Mutating a minibinder against ketosteroid isomerase

Our target is ketosteroid isomerase from a Gammaproteobacteria bacterium.

Here is its sequence: MMSIEENKKLIKKVLARGLDVMEFLDEDAVWVIPGFGTYRGKQDIYAKLLAPTEKLMESMGSSVITNIIAEGDYVVVESYAKDRMTKSGKPYNNTYCQVYKVVDGLVHEINEYADTAFAKDVFAGG

And here is the minibinder we start from: MKKRRKSVELFMSKGNKERVEEVLEDMKNGNVEKVNVYYDGKLHIITSYEDFKKLYEKFLKKLKQ

In silico complex, binder last:
Amino acid sequence: MMSIEENKKLIKKVLARGLDVMEFLDEDAVWVIPGFGTYRGKQDIYAKLLAPTEKLMESMGSSVITNIIAEGDYVVVESYAKDRMTKSGKPYNNTYCQVYKVVDGLVHEINEYADTAFAKDVFAGG
Amino acid sequence: MKKRRKSVELFMSKGNKERVEEVLEDMKNGNVEKVNVYYDGKLHIITSYEDFKKLYEKFLKKLKQ
């Protein structure tokens, strides 16, 4: 069992890796993004979420953490994207609240909340 | 440097080229035995430096396009 501070440190690493996060996920991890989808297991997370995201983006930029709170197995992160650019040339610096559950040193659950109106504006209009 | 027997998971993309090169160097030096590389829509299970180098060179060619 990891401490609250160890869990926070793990999640800071996750956010620093952009899309390169597969090593942090347990095999049965679930990533939920209300309004976009639910991705169950590492294969679906890669194939249906991360790989398609990479194809839409020119650069991921960085994540700027504005708040990080942990209790028990959970870490809550508020952040915004910086220098994130789509292949169509539109900036996509969304804001996020992510709830992580850490089990045995790996991410088991991610519930990700973003400005879905902004996302629709950027991606639905092309 | 002494052998480290570990598996690494890597999402290979242009955004993390520096980390990809670091893991490639670690494998060259015997510090990484196996790399699960997520690239081009699938998982590549790499157990030799030469195979990783070939995949990395293919990736670099795609970046030039």

Every structure and every change in binding we discuss comes from a computer prediction, and none has been measured.

We begin with E9->L and Y39->F, in the binder's first and second strands, and computed binding goes down sharply. In the starting design, E9 lies against the target's M22 and E23 and forms a salt bridge with target K42, while Y39 makes a backbone hydrogen bond to target Y46. The mutant cannot be placed reliably on the target. Leucine has no charge to offer that lysine, which may matter, but either mutation could be responsible.

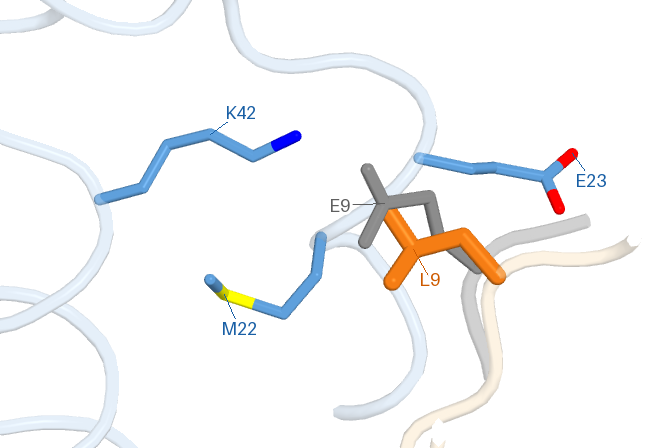
E9->L is shown by target M22, E23 and K42, with the old side chain gray, the new one orange and the target's residues blue. Each close-up shows one of several predicted models, with close polar atoms joined by dashes; the text counts only contacts that most of the models share.

The next candidate, F11->M with Y39->W, is a better predicted binder. Methionine, in the first strand, touches the same target residues as phenylalanine did, L19, D20, Y46, L50 and E54, and keeps the backbone hydrogen bond to D20. Tryptophan keeps the backbone bond to target Y46, while binder E9 slips off target M22. Perhaps a flexible side chain suits this largely hydrophobic patch, though the contacts do not explain the gain. This becomes the parent sequence, the one we build on.

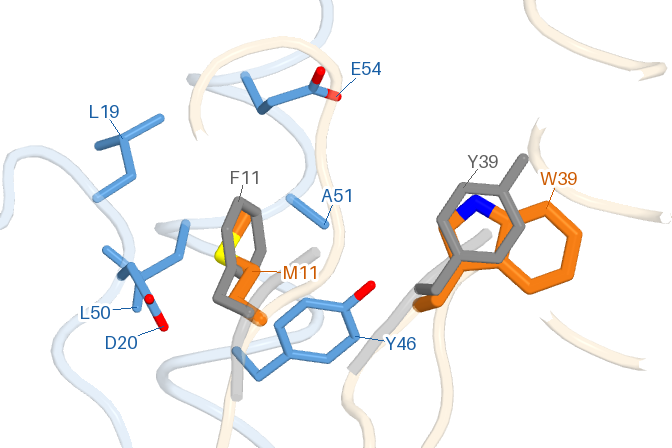
F11->M and Y39->W appear with target L19, D20, Y46, L50, A51 and E54.

Now take E9->W with D40->P, a pair predicted to be very harmful. In the parent sequence, E9 pairs with target K42, and D40, in a loop, makes a backbone hydrogen bond to target Y46. No dependable complex emerges afterward. Tryptophan trades charge for bulk, and proline restricts the backbone, so both are plausible causes.

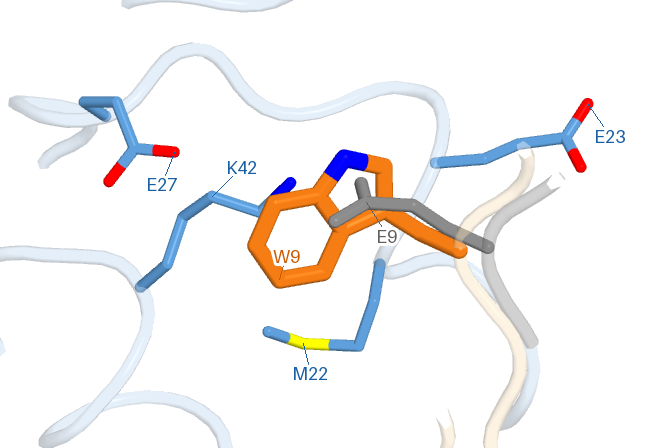
E9->W is drawn with target M22, E23, E27 and K42.

With Y38->L and K42->E in the binder, computed binding falls a long way. Y38, on the second strand, rests against target M22 and Y46, whereas the binder's own K42, on the third, only grazes Y46. The mutant's position is uncertain. Losing a broad ring beside methionine and tyrosine looks costly, but we cannot separate that from the charge reversal.

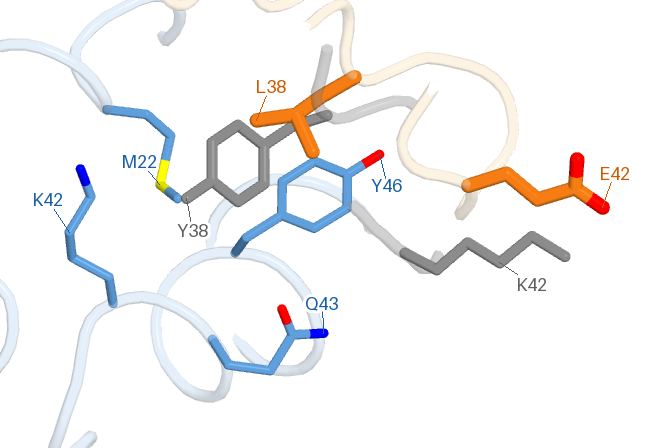
Binder mutations Y38->L and K42->E are shown with target M22, K42, Q43 and Y46.

What about E9->S alone? It gives a poorer predicted binder. The salt bridge to target K42 becomes a hydrogen bond, and the side chain touches target M22 instead of E23. Farther off, binder S13 loses its contact with target E54, and binder R19 its salt bridge with target D20. A small polar group seems an incomplete substitute for the negative charge.

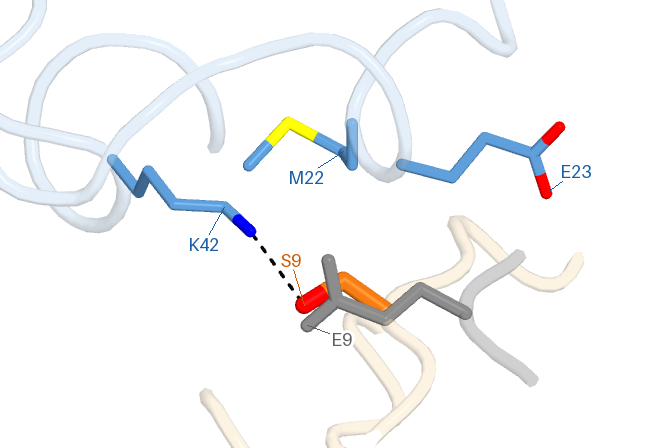
Target M22, E23 and K42 accompany E9->S.

Combining R19->I with Y38->D is predicted to do great harm. R19, in the binder's first helix, forms salt bridges with target D20 and E23, despite the like charge of target R17 nearby. Isoleucine cannot make those bridges, and aspartate puts a short, charged group where a ring met target M22 and Y46. With no trustworthy arrangement to inspect, both explanations remain inferences.

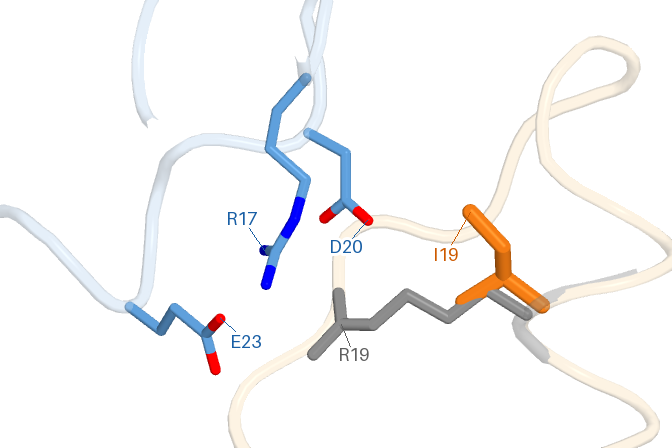
R19->I, laid onto the pose of the parent sequence, is shown with target R17, D20 and E23.

Next come R19->K and D40->N, and computed binding goes down. Asparagine preserves the backbone bond to target Y46. Lysine still pairs with target E23 and still sits near target R17, but the bridge to D20 is gone. Arginine's broad, forked tip may be better at reaching both acids, although the change at 40 could contribute too.

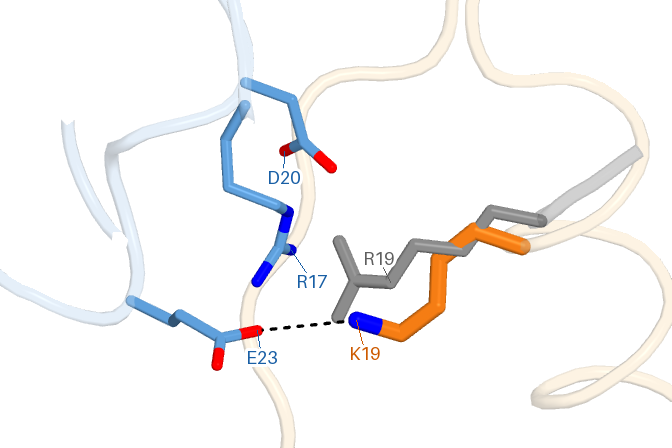
R19->K appears beside target R17, D20 and E23.

The single mutation R19->G makes a much poorer predicted binder. Glycine has no lasting contact with the target, so the bridges to D20 and E23 disappear. Here the loss does belong to position 19, and it suggests that attraction to those acids outweighs any repulsion from target R17.

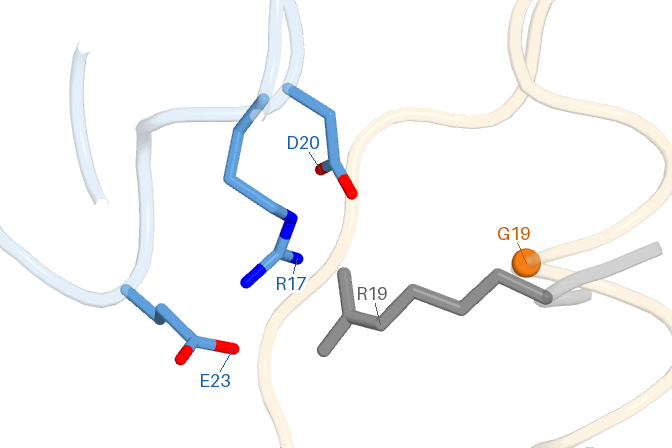
Target R17, D20 and E23 are drawn around R19->G.

Our next candidate carries M11->F and K14->L, and its computed binding drops steeply. Phenylalanine keeps all of methionine's contacts and adds target A51. In the loop, K14 had a salt bridge to target E58, though it also lay near target K87; leucine holds on to nothing there. The lost lysine contact may matter, as may the return to a rigid ring at 11.

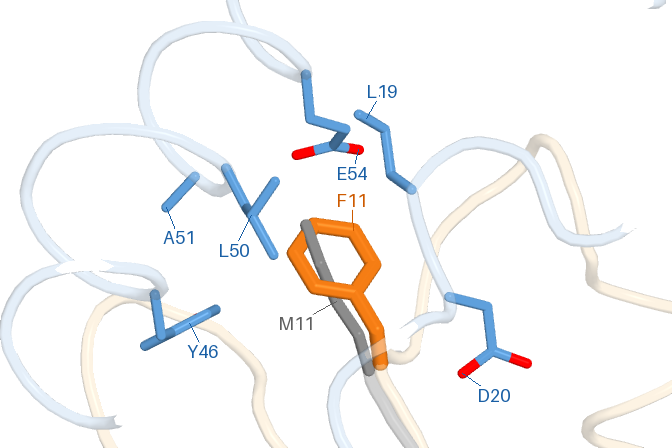
M11->F is shown among target L19, D20, Y46, L50, A51 and E54.

On its own, M11->R is predicted to be very harmful. Methionine was nestled among target L19, Y46 and L50, and with arginine the binder finds no well-defined placement. The acids D20 and E54 border this target patch, but they apparently cannot compensate for putting a charge against its hydrophobic center.

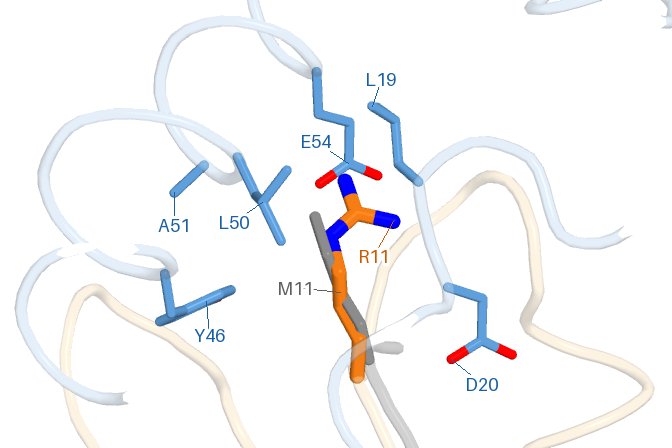
M11->R appears with target L19, D20, Y46, L50, A51 and E54.

Put E9->S and M11->R together, and computed binding is far below that of the parent sequence. This candidate gives up the charge facing target K42 and the nonpolar side chain facing target L19, Y46 and L50, and it yields no reliable complex. Each mutation lost ground alone, and we see no sign of rescue.

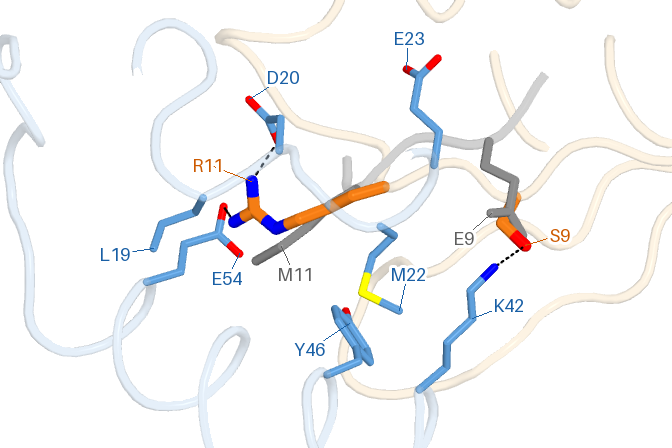
M11->R and E9->S are drawn with target L19, D20, M22, E23, K42, Y46 and E54.

Pairing E9->S with G41->E gives a poorer predicted binder. Serine touches target M22 and E23 but has no bridge to target K42. Glutamate at loop position 41 retains the backbone bond to target Y46 and gains a salt bridge with target K55. So a new charge pair does not guarantee a net gain, though we cannot say what G41->E would do alone.

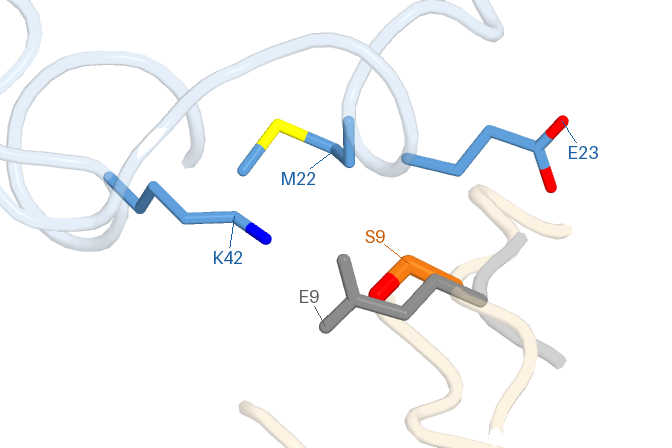
E9->S is seen near target M22, E23 and K42.

With R19->P, computed binding goes down. Proline makes no persistent target contact, so the bridges to D20 and E23 are lost again. The penalty is smaller than with glycine, even though proline usually disturbs a helix, and the contacts do not explain that difference.

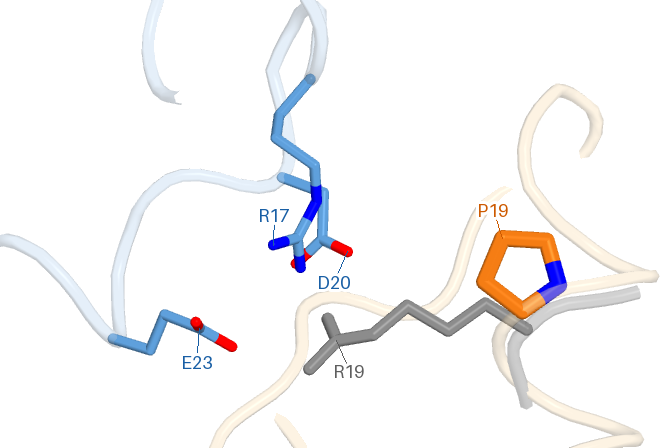
R19->P is shown alongside target R17, D20 and E23.

The binder mutations R19->F and K42->V are predicted to be harmful together. Phenylalanine only brushes target R17 and D20, and valine, like the lysine before it, hardly meets target Y46. The missing salt bridges are the likelier cause, since a neutral ring is a poor partner for acidic side chains.

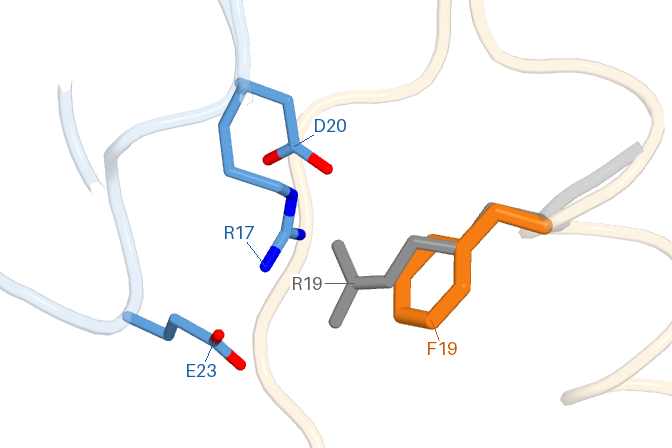
Target R17, D20 and E23 appear with R19->F.

Now we try S7->L, in the first strand, and computed binding goes up. Neither serine nor leucine is in regular contact with the target, so the interface offers no explanation. Leucine might stabilize the binder's own fold, but that is conjecture. L7 joins M11 and W39 in the parent sequence.

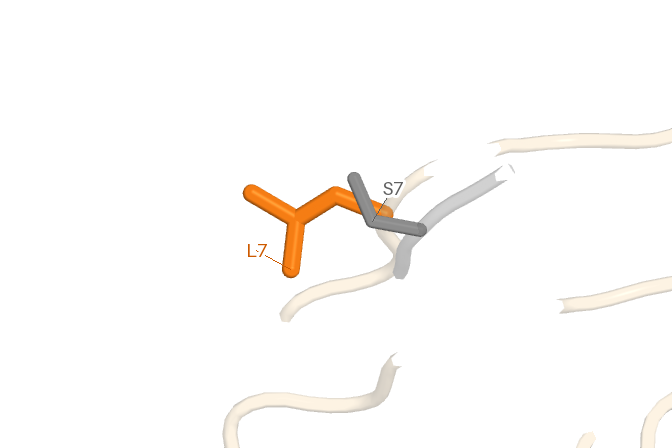
S7->L is shown with no target residue close enough to draw.

Two loop mutations, S13->T and G15->F, are together predicted to be helpful. Threonine lies against target E54, as serine did. Glycine had no stable contact, but phenylalanine spreads across target L19, E54, M57, E58, S59 and M60. Its neighbors adjust: binder M11 leaves target E54, and binder K14 trades its bridge to target E58 for backbone-mediated hydrogen bonds with target E54 and M57, lying near target K87. A ring against leucine and methionines is an appealing explanation, though threonine's share is unknown. Both mutations enter the parent sequence.

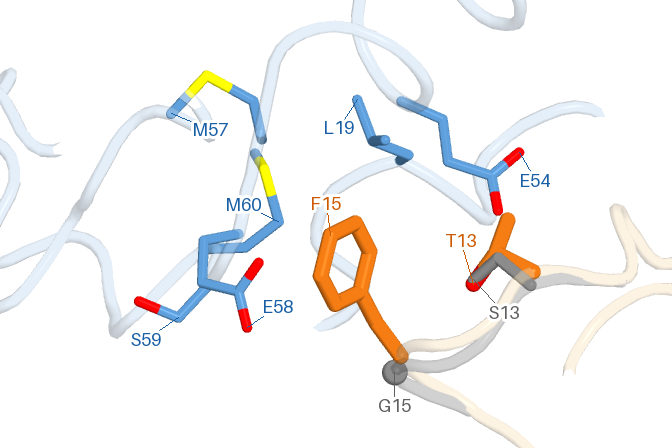
G15->F and S13->T are drawn with target L19, E54, M57, E58, S59 and M60.

From there, M11->A with R19->N produces a far poorer predicted binder, with no convincing fit to the target. Alanine is probably too short to cover target L19, Y46 and L50 as methionine does, and neutral asparagine cannot replace the salt bridges to target D20 and E23. We cannot divide the loss between them.

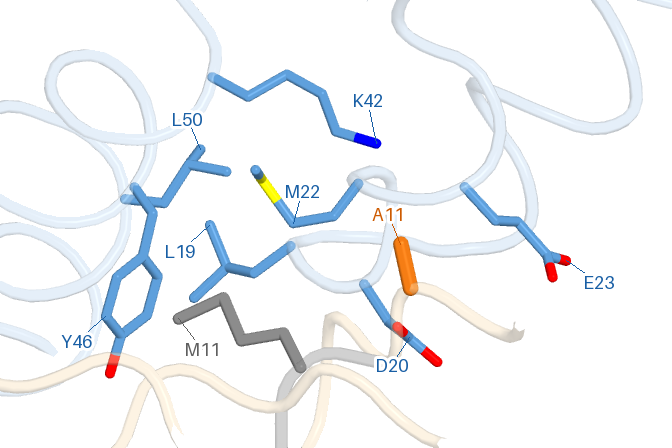
M11->A, laid onto the pose of the parent sequence, appears with target residues including L19, D20, Y46 and L50.

When the binder takes M12->R and K42->L, computed binding plunges. M12, in the first strand, only skims target E54, and binder K42 has just glancing contact with target Q43 and Y46. Such light contacts do not explain why the candidate has no settled position on the target. These residues may instead help the binder hold its shape.

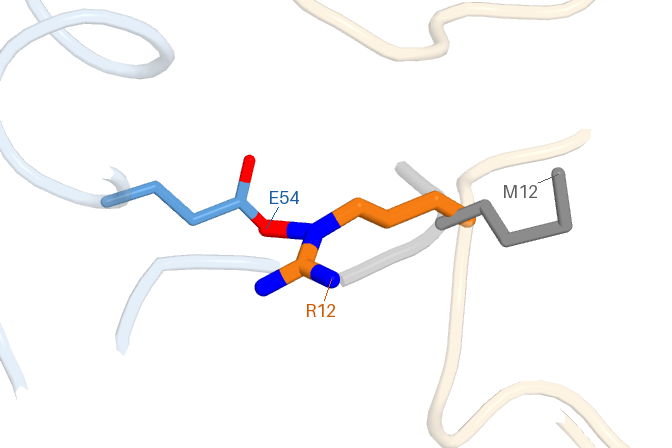
M12->R is shown with target E54.

Then consider F15->Y, which is predicted to be harmful. Tyrosine makes hydrogen bonds to the backbone of target E54 and M57 and stays against E54, S59 and M60, but it loses phenylalanine's packing with target L19, M57 and E58. Accommodating the hydroxyl may pull the ring away from hydrophobic contacts worth more than the new bonds. The parent sequence keeps F15.

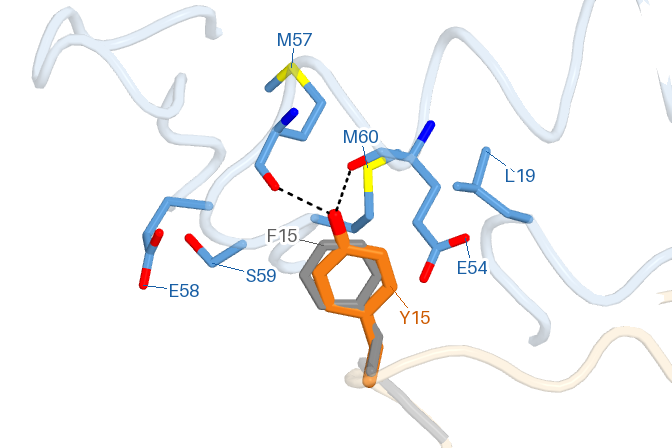
F15->Y appears among target L19, E54, M57, E58, S59 and M60.

The best design overall therefore carries S7->L, F11->M, S13->T, G15->F and Y39->W. It is a far better predicted binder than the starting design, and its interface is modelled with confidence.

Here is its sequence: MKKRRKLVELMMTKFNKERVEEVLEDMKNGNVEKVNVYWDGKLHIITSYEDFKKLYEKFLKKLKQ

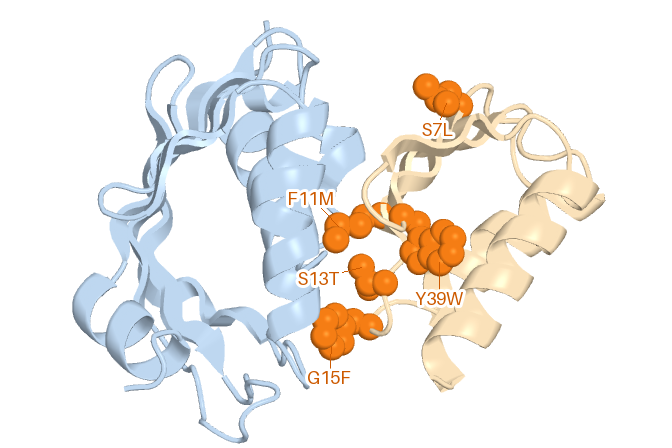
The whole final complex has the target in pale blue, the binder in pale orange and the side chains that differ from the start as orange spheres.

So what does this target want from a binder? The predictions favor nonpolar side chains on its hydrophobic patches: methionine at binder position 11 against target L19, Y46 and L50, and phenylalanine at 15 against target L19 and the loop from M57 to M60. They also favor matched charges, with glutamate at 9 facing target K42 and arginine at 19 reaching both target D20 and E23.

The best design also keeps the ring of binder Y38 against target M22 and Y46, backbone hydrogen bonds from positions 39 through 41 to target Y46, and hydrogen bonds from binder K14 and N16. Leucine at 7 is favored without any direct contact.

The predictions argue against arginine at 11, tyrosine at 15, removing the charge at 9 and replacing the arginine at 19. Changes at binder positions 12, 14, 38, 40, 41 and 42 call for caution too, though the evidence against them comes only from paired mutations.